The target is MsrB, a peptide methionine sulfoxide reductase from Pseudomonas aeruginosa: MSKIDKPLDSWREELTEEQFHICRLGGTERAFSGEYHATKTPGIYHCTCCGTALFDSDAKYDSGSGWPSYFQPVDAEAVRELDDFSHGMHRIEVRCGRCDAHLGHVFPDGPRPTGLRYCINSASLKLVPRES

The starting binder is an antibody Fv: VH: QVQLQQSGPRLVRPSQTLSLTCAISGDSISTTPVPWSWIRQSPSRGLEWLGRTYYMRKWRNDYAVSVKSRITVNPDTSRNQFTLQLNSVTPEDTALYYCARPNPEKVGLGSGFAYWGQGTLVTVSS VL: QSALTQPASVSGSPGQSITISCTGTSSDIGRFNFVSWYQQHPDKAPKVLLYEVSKRPSGVSSRFSGSKSGNTASLTISGLQAEDQADYHCSSVNDGELPVFGGGTKLTVL

This is the structural model for those sequences.
Amino acid sequence: MSKIDKPLDSWREELTEEQFHICRLGGTERAFSGEYHATKTPGIYHCTCCGTALFDSDAKYDSGSGWPSYFQPVDAEAVRELDDFSHGMHRIEVRCGRCDAHLGHVFPDGPRPTGLRYCINSASLKLVPRES
Amino acid sequence: QVQLQQSGPRLVRPSQTLSLTCAISGDSISTTPVPWSWIRQSPSRGLEWLGRTYYMRKWRNDYAVSVKSRITVNPDTSRNQFTLQLNSVTPEDTALYYCARPNPEKVGLGSGFAYWGQGTLVTVSS
Amino acid sequence: QSALTQPASVSGSPGQSITISCTGTSSDIGRFNFVSWYQQHPDKAPKVLLYEVSKRPSGVSSRFSGSKSGNTASLTISGLQAEDQADYHCSSVNDGELPVFGGGTKLTVL
Repeated sequence: MSKIDKPLDSWREELTEEQFHICRLGGTERAFSGEYHATKTPGIYHCTCCGTALFDSDAKYDSGSGWPSYFQPVDAEAVRELDDFSHGMHRIEVRCGRCDAHLGHVFPDGPRPTGLRYCINSASLKLVPRES
Repeated sequence: QVQLQQSGPRLVRPSQTLSLTCAISGDSISTTPVPWSWIRQSPSRGLEWLGRTYYMRKWRNDYAVSVKSRITVNPDTSRNQFTLQLNSVTPEDTALYYCARPNPEKVGLGSGFAYWGQGTLVTVSS
Repeated sequence: QSALTQPASVSGSPGQSITISCTGTSSDIGRFNFVSWYQQHPDKAPKVLLYEVSKRPSGVSSRFSGSKSGNTASLTISGLQAEDQADYHCSSVNDGELPVFGGGTKLTVL
């Protein structure tokens, strides 16, 4: 998978202010405020910045957290995990594997088969519905 | 069914390392996708979560701020167990130590600790 | 010092209802609805009574109920019985999504 490396100003021109703040500056949307926290539409969630496929709706579940939650990405290379020490906490940040967009965090309190919860900002995602 | 059986010394001298083992039966540490935790209990502080180990591409740890400079929690997949090591103990570490884990069939952030070991009272004293 | 504050003791007579509170900061309890309650009899490990504020595992009496408003969660025991005499612990998940506990409450049945 080829990486995408753009200047910050180029991203600012392509993204809404909210998308830029979250995806490029590491912001977090408010719980229960994002487009996809309760969405059940079948499809693939793509990176809003670069269009890379990130999560399948088949891995989405209702965690009760107020953010879209997935127990796994579409494949191991779709995302990257990094230690995050911000806000006086230790968490594991999840970024887009291709363009390094901030997506959210991953936690070990999710369901089988992985036991993981990828807790993702709706602003970092674009749902492409599956045809039925 | 699933049982957590603890072992380890009951008396530890100040400045030494407290080491406890939690052996798992009825489930496998390598295939049961939950965090495996240590919790202690004392009259002065009640229950106190200390740390956990879990698998995400590799084995990872989270530790309570109060002990993170002194604690290690390790899985031992070949023996189906996990361990606690707490370095440089003081009498303040005297407590009843438990291993615990959640129910993997209940999803969400608040499923609680459904499975507990029998407890090991560790006294730190000279 | 515990992250969550519970009363040190409560008491009640058989047949009464009692409530045990569990209070913390917004960062320790206020963000999520993921409060658990545990009952602990002497010389026994804690047993989960409630999870996700108000959900009961199978085998737990409906006399145990839970609620949460803002930064305070409550366990209510109705129809108090002698065997309810035990220690009760609350727990939550903090902003870092790690478990935190209360200091515990000793319930005496008079």

The site consists mostly of loops, notably target residues 63–67 and 108–116, beside strands bearing Glu81, Ile92 and Arg117. Binder residues are always marked heavy or light, and all others belong to the target. Numbering runs sequentially along each chain, not by an antibody scheme. Every structure and binding outcome here is computed rather than measured. Each design is built on the baseline, the best design so far, and compared with it.

## Design 1

What does heavy p.Pro33Tyr/p.Arg57Tyr do to the starting binder?

Predicted affinity decreases sharply. Heavy Pro33 normally rests against Arg112, Thr114 and Gly115, while heavy Arg57 forms a salt bridge with Glu81. The variant cannot be placed reliably, so crowding and lost charge pairing are only possible causes.

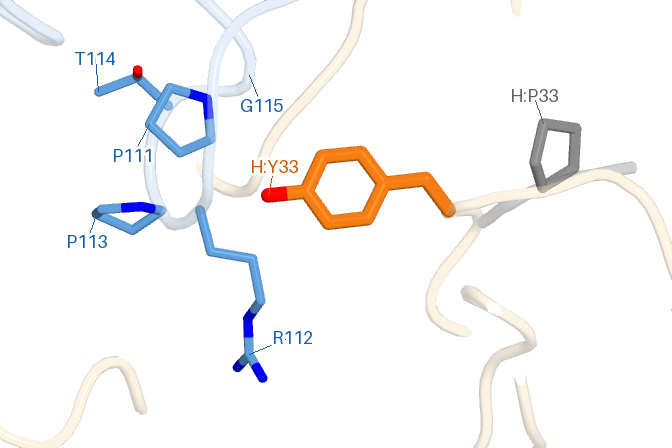
Heavy p.Pro33Tyr near target residues Pro111 to Gly115, with the old binder laid onto the new pose, the old side chain gray, the new orange and the target blue. These views use one predicted model apiece and draw its polar contacts as dashes; a bond that most other predictions lack is treated as absent in the text.

## Design 2

How does heavy p.Tyr54Phe fare?

It gives a poorer predicted binder. Without its hydroxyl, the ring still meets Pro108 and also reaches Ile92, and heavy Arg57 gains a hydrogen bond to the Val79 backbone. These contacts do not explain the decline.

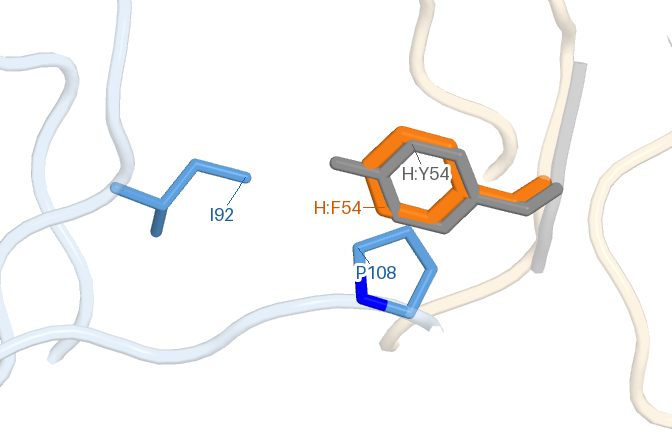
Heavy p.Tyr54Phe with target Ile92 and Pro108.

## Design 3

What follows from heavy p.Tyr54Lys/p.Leu109Tyr?

The result is a far poorer predicted binder, with no dependable pose. In the baseline, heavy Tyr54 lies against Pro108 and heavy Leu109 against Asp109. Charged lysine may suit proline less well than an aromatic ring does, but its effect is not isolated.

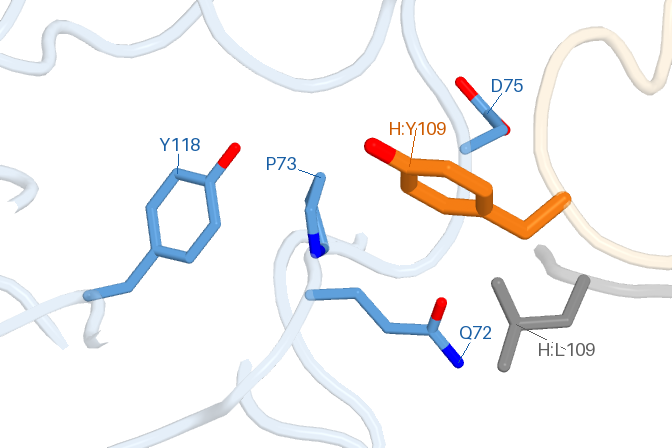
Heavy p.Leu109Tyr with target Gln72, Pro73, Asp75 and Tyr118, the old binder overlaid on the new pose.

## Design 4

What happens with light p.Arg31Leu/p.Phe32His in CDR-L1?

Predicted affinity increases, and both substitutions enter the baseline. Light Arg31 sits near the similarly charged Arg91, whereas neutral leucine only grazes Ala31, Phe32 and Ser65 of the target. Light Phe32 hardly reaches Trp67, but histidine contacts Trp67 and Ser65 and hydrogen-bonds to the Ser65 backbone. Light Asn33 also gains a backbone hydrogen bond with Gly64. Reduced repulsion, new polar contacts or both could account for the gain.

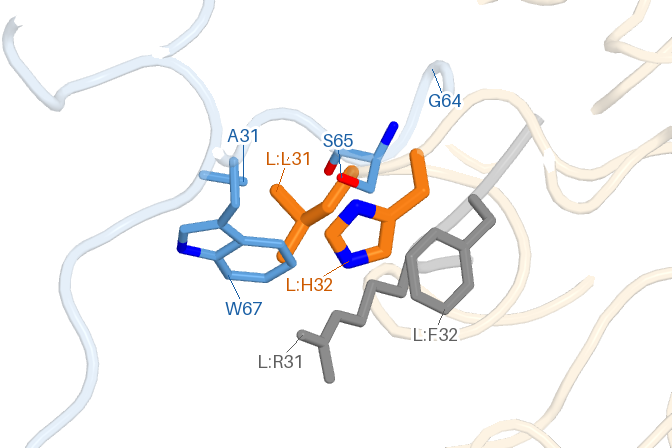
Light p.Arg31Leu/p.Phe32His with target Ala31, Gly64, Ser65 and Trp67.

## Design 5

How does heavy p.Tyr54Phe behave on this baseline?

Predicted affinity is about unchanged, and the baseline stands. Phenylalanine again keeps Pro108 and adds Ile92. The contrast with design 2 suggests that the cost of removing the hydroxyl depends on context.

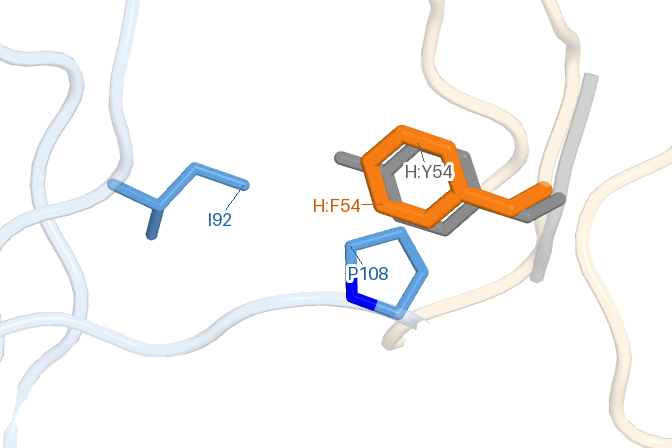
Heavy p.Tyr54Phe beside target Ile92 and Pro108.

## Design 6

What is the effect of heavy p.Tyr55Leu/p.Leu109Tyr?

Predicted affinity decreases. Heavy position 55 loses its faint contact with Leu116, while heavy Tyr109 spreads over Tyr61, Ser63, Asp109 and Gly110, where leucine only brushes Asp109. Meanwhile heavy Pro33 and heavy Pro104 both lose their packing against Arg112, which may outweigh the added surface.

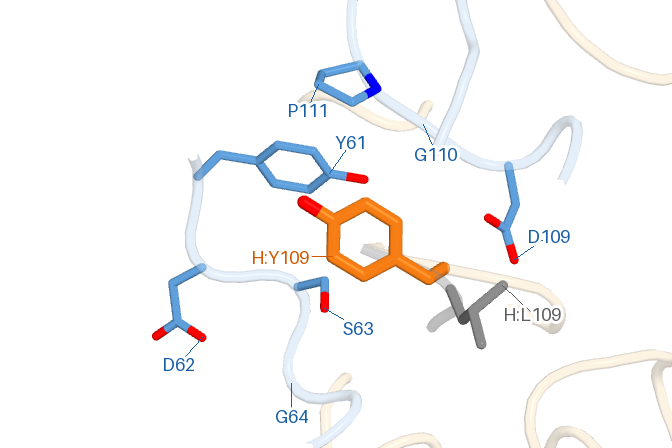
Heavy p.Leu109Tyr among target Tyr61, Ser63, Asp109 and Gly110.

## Design 7

What does heavy p.Glu105Asp do in CDR-H3?

It makes a better predicted binder and is carried forward. Both acids form a salt bridge with Arg112, although aspartate gives up glutamate's packing against it. A shorter side chain may lose less freedom on pairing, but no new contact explains the gain.

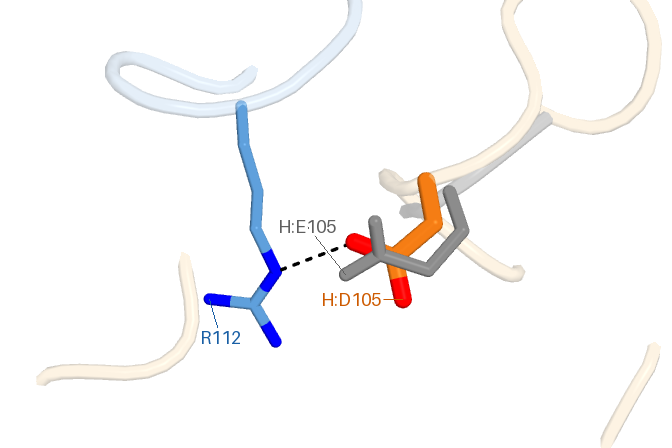
Heavy p.Glu105Asp with target Arg112.

## Design 8

How does heavy p.Met56His/p.Val107Ala compare?

Predicted affinity increases, so the baseline takes both substitutions. Heavy Met56 lies on hydrophobic Ile92, Val106 and Leu116, whereas histidine keeps Leu116 and hydrogen-bonds to Glu81. Heavy Ala107 gives up valine's contact with Tyr61 and just skims Asp109. Histidine plausibly suits this border between acidic and nonpolar surface, though neither substitution can be credited alone.

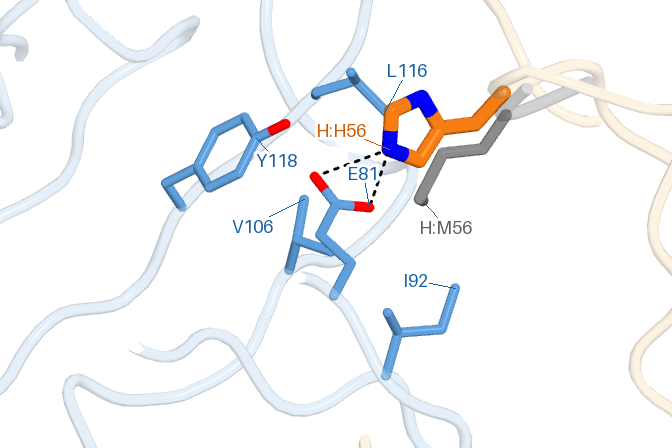
Heavy p.Met56His with target Glu81, Ile92, Val106, Leu116 and Tyr118.

## Design 9

What comes of heavy p.Ala107Leu?

Predicted affinity holds roughly level, and alanine stays. Leucine reaches Tyr61 and Pro111, where alanine has almost no contact with the target. Filling this space apparently brings little net benefit.

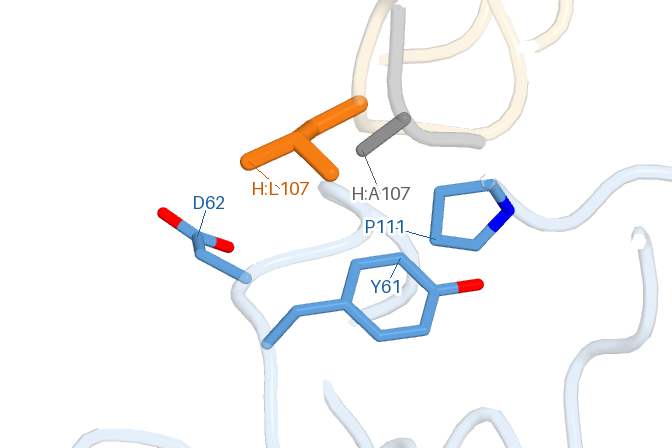
Heavy p.Ala107Leu with target Tyr61, Asp62 and Pro111.

## Design 10

What does the reversal heavy p.Asp105Glu produce?

It yields a comparable predicted binder, so aspartate remains. Glutamate keeps the Arg112 salt bridge and restores packing against that residue. The advantage of aspartate in design 7 therefore looks uncertain or dependent on context.

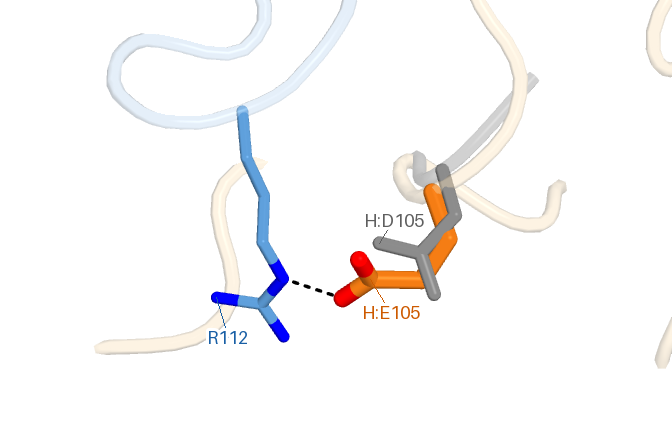
Heavy p.Asp105Glu with target Arg112.

## Design 11

How does CDR-H2 respond to heavy p.His56Trp/p.Arg60Phe?

Predicted affinity decreases greatly. The substitutions replace heavy His56, which hydrogen-bonds to Glu81, and heavy Arg60, which leans on Ile92. The bulky rings may not fit against these strands, but the modelled pose is too uncertain to tell.

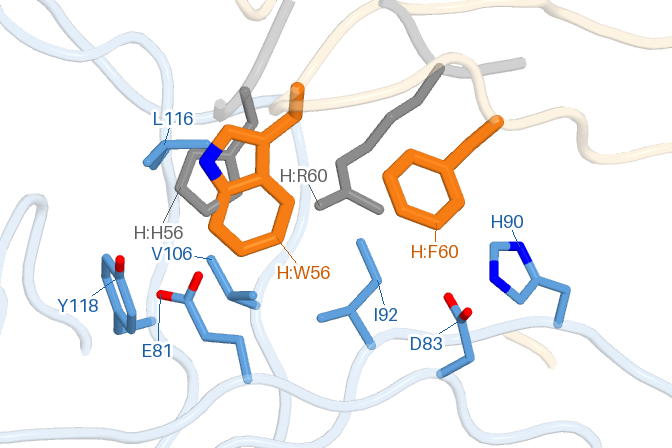
Heavy p.His56Trp/p.Arg60Phe near target Glu81, His90, Ile92 and Leu116.

## Design 12

What does heavy p.Tyr54Phe do now that heavy His56 is nearby?

There is little change in predicted affinity, and tyrosine is retained. Either ring covers Pro108, so the hydroxyl seems dispensable in this setting.

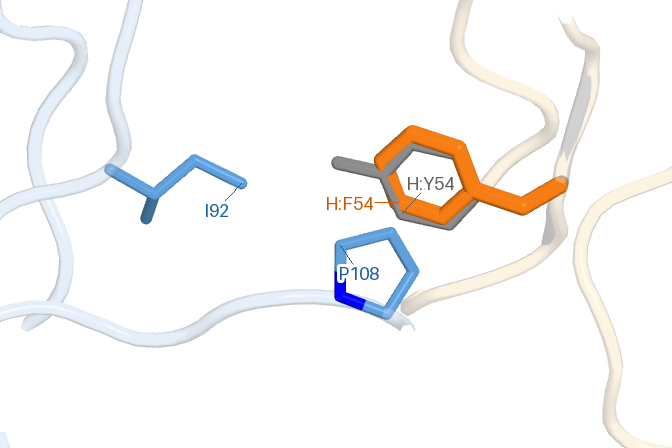
Heavy p.Tyr54Phe next to target Ile92 and Pro108.

## Design 13

Where does heavy p.Pro33Thr/p.Leu109His lead?

This design is a poorer predicted binder. Heavy Pro33 fits along Arg112 to Gly115, whereas threonine packs only against Thr114 and hydrogen-bonds to the Pro113 and Gly115 backbones. Heavy His109 keeps leucine's contact with Asp109 and adds a hydrogen bond. Polar groups must shed water to pair, and the new bonds may not repay that cost or the loss of proline's rigid fit.

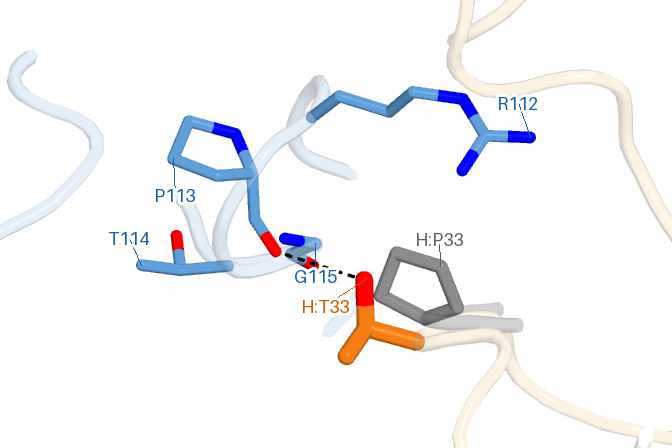
Heavy p.Pro33Thr with target Arg112, Pro113, Thr114 and Gly115.

## Design 14

How does light p.Leu31Met fare?

Predicted affinity stays about the same, and leucine is kept. Methionine settles against target Ala31, which leucine only grazes, while heavy Arg57 loses its Glu81 salt bridge. Either neutral side chain appears acceptable.

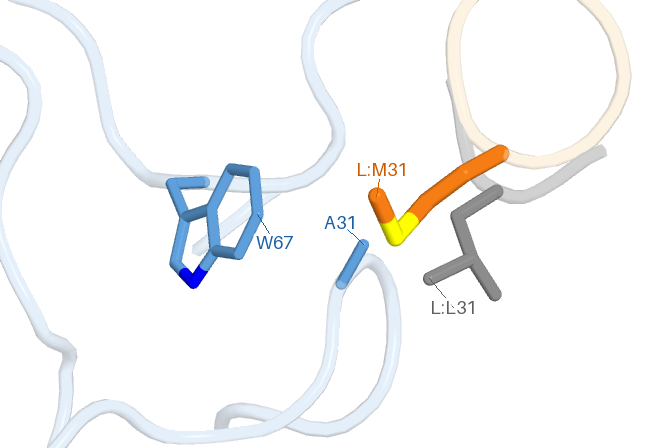
Light p.Leu31Met with target Ala31 and Trp67.

## Design 15

What results from heavy p.Tyr54Phe/p.His56Tyr?

A much poorer predicted binder results. Heavy Phe54 adds Ile92 to its Pro108 contact. Heavy Tyr56 gains Ile92, Val106 and Tyr118, and hydrogen-bonds to Tyr118 instead of Glu81. Elsewhere, heavy Pro33 loses Arg112 and Pro113, and heavy Arg101 approaches the like charge of Arg112. Since design 12 tolerates the phenylalanine, heavy Tyr56 is the likely cause, alone or in combination, perhaps because its bulk shifts the binder.

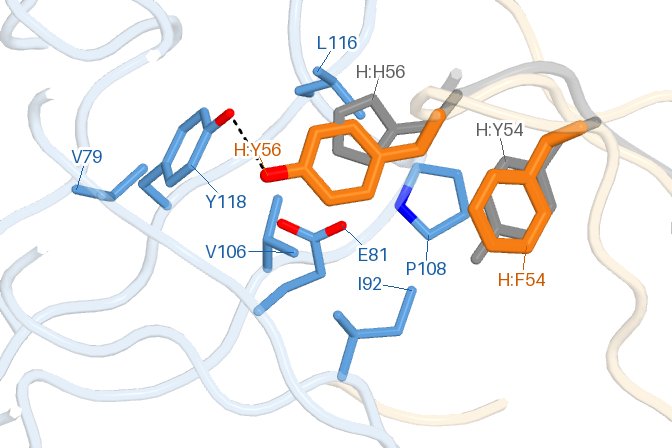
Heavy p.Tyr54Phe/p.His56Tyr among target Glu81, Ile92, Pro108 and Tyr118.

## Design 16

What happens with heavy p.Arg60Tyr/p.Leu109Ser?

Predicted affinity hardly moves, and neither substitution is adopted. Heavy Tyr60 keeps arginine's contact with Ile92 and adds His90, while heavy Ser109 only skims Asp109 and its surroundings. Heavy Pro104 also loses its backbone hydrogen bond with Arg112. Gains and losses may cancel.

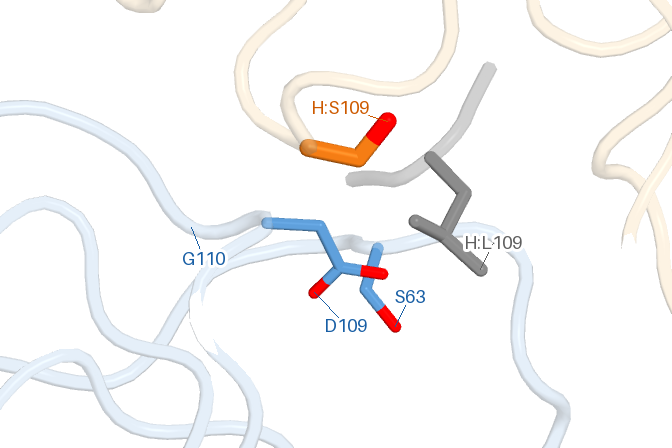
Heavy p.Leu109Ser with target Ser63, Asp109 and Gly110, the old binder overlaid on the new pose.

## Design 17

What does light p.Asp95Met do in CDR-L3?

It gives a similar predicted binder, leaving the baseline in place. Methionine rests on Met89, which aspartate scarcely reaches. Light His32, however, loses its Ser65 hydrogen bond and Trp67 contact, possibly offsetting the nonpolar gain.

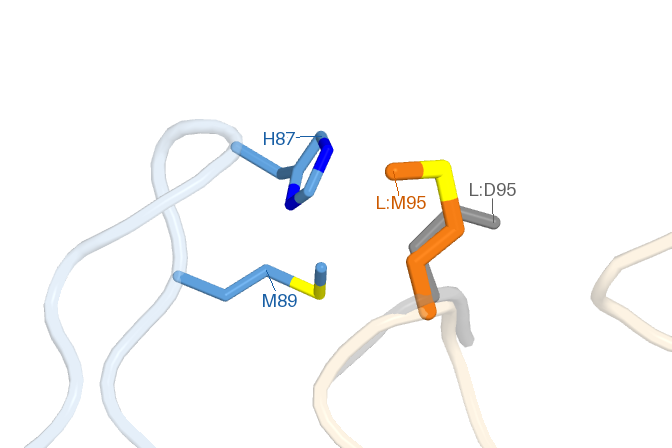
Light p.Asp95Met with target His87 and Met89.

## Design 18

How does heavy p.Pro33His/p.His56Trp compare?

Predicted affinity decreases steeply, and no trustworthy pose emerges. Larger rings replace both the proline lying along Arg112 to Gly115 and the histidine bonded to Glu81. Crowding at either position would fit designs 1, 11 and 15, but remains an inference.

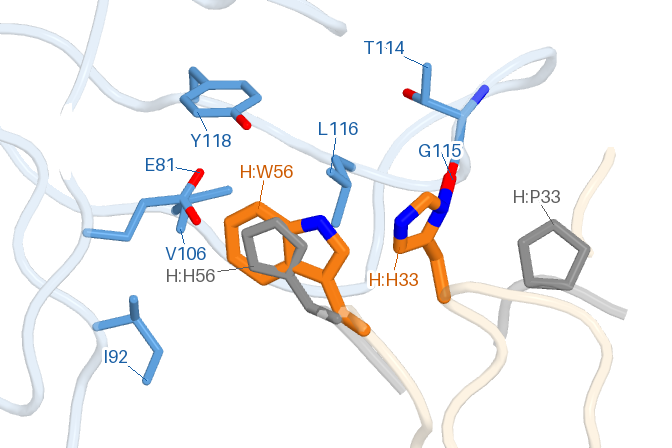
Heavy p.Pro33His/p.His56Trp near target Glu81, Thr114, Gly115 and Leu116, the old binder overlaid on the new pose.

## What the target favors

Design 8 is the best overall and a far better predicted binder than the start. It carries light p.Arg31Leu/p.Phe32His and heavy p.Met56His/p.Glu105Asp/p.Val107Ala.

Its sequence is: VH: QVQLQQSGPRLVRPSQTLSLTCAISGDSISTTPVPWSWIRQSPSRGLEWLGRTYYHRKWRNDYAVSVKSRITVNPDTSRNQFTLQLNSVTPEDTALYYCARPNPDKAGLGSGFAYWGQGTLVTVSS VL: QSALTQPASVSGSPGQSITISCTGTSSDIGLHNFVSWYQQHPDKAPKVLLYEVSKRPSGVSSRFSGSKSGNTASLTISGLQAEDQADYHCSSVNDGELPVFGGGTKLTVL

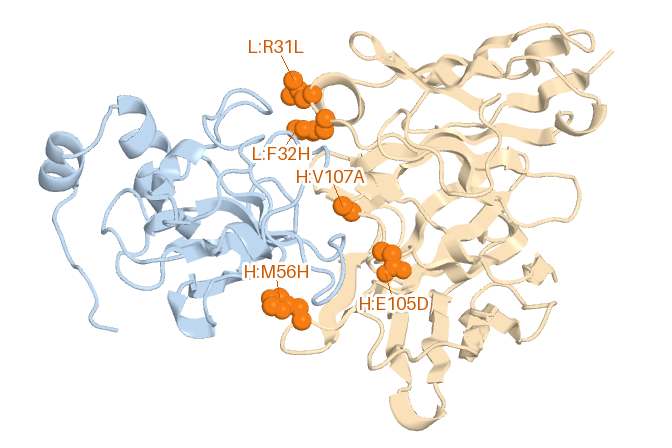
The final complex, with the target pale blue, the binder pale orange and the side chains that differ from the start as orange spheres.

The predictions favor a close fit to the target loop from Pro108 to Leu116. That means compact proline at heavy 33, an aromatic ring at heavy 54 against Pro108, and an acid, possibly best aspartate, at heavy 105 opposite Arg112. Heavy Pro104 and heavy Gly108 add backbone hydrogen bonds to Arg112 and Asp109, respectively.

Around Glu81, the favored arrangement is a hydrogen-bonding histidine at heavy 56 beside positive heavy Arg57. On the light chain, it is a neutral residue at 31 together with histidine at 32 facing Ser65 and Trp67, while light Glu97 pairs with Arg117. Heavy 107 and light 95 tolerate larger nonpolar side chains without predicted benefit.

The predictions argue against positive charge near Arg91, replacing heavy Pro33, and tyrosine or tryptophan at heavy 56, although this evidence comes from paired substitutions. Extra contacts alone do not reliably increase predicted affinity, particularly when the fit around Arg112 loosens.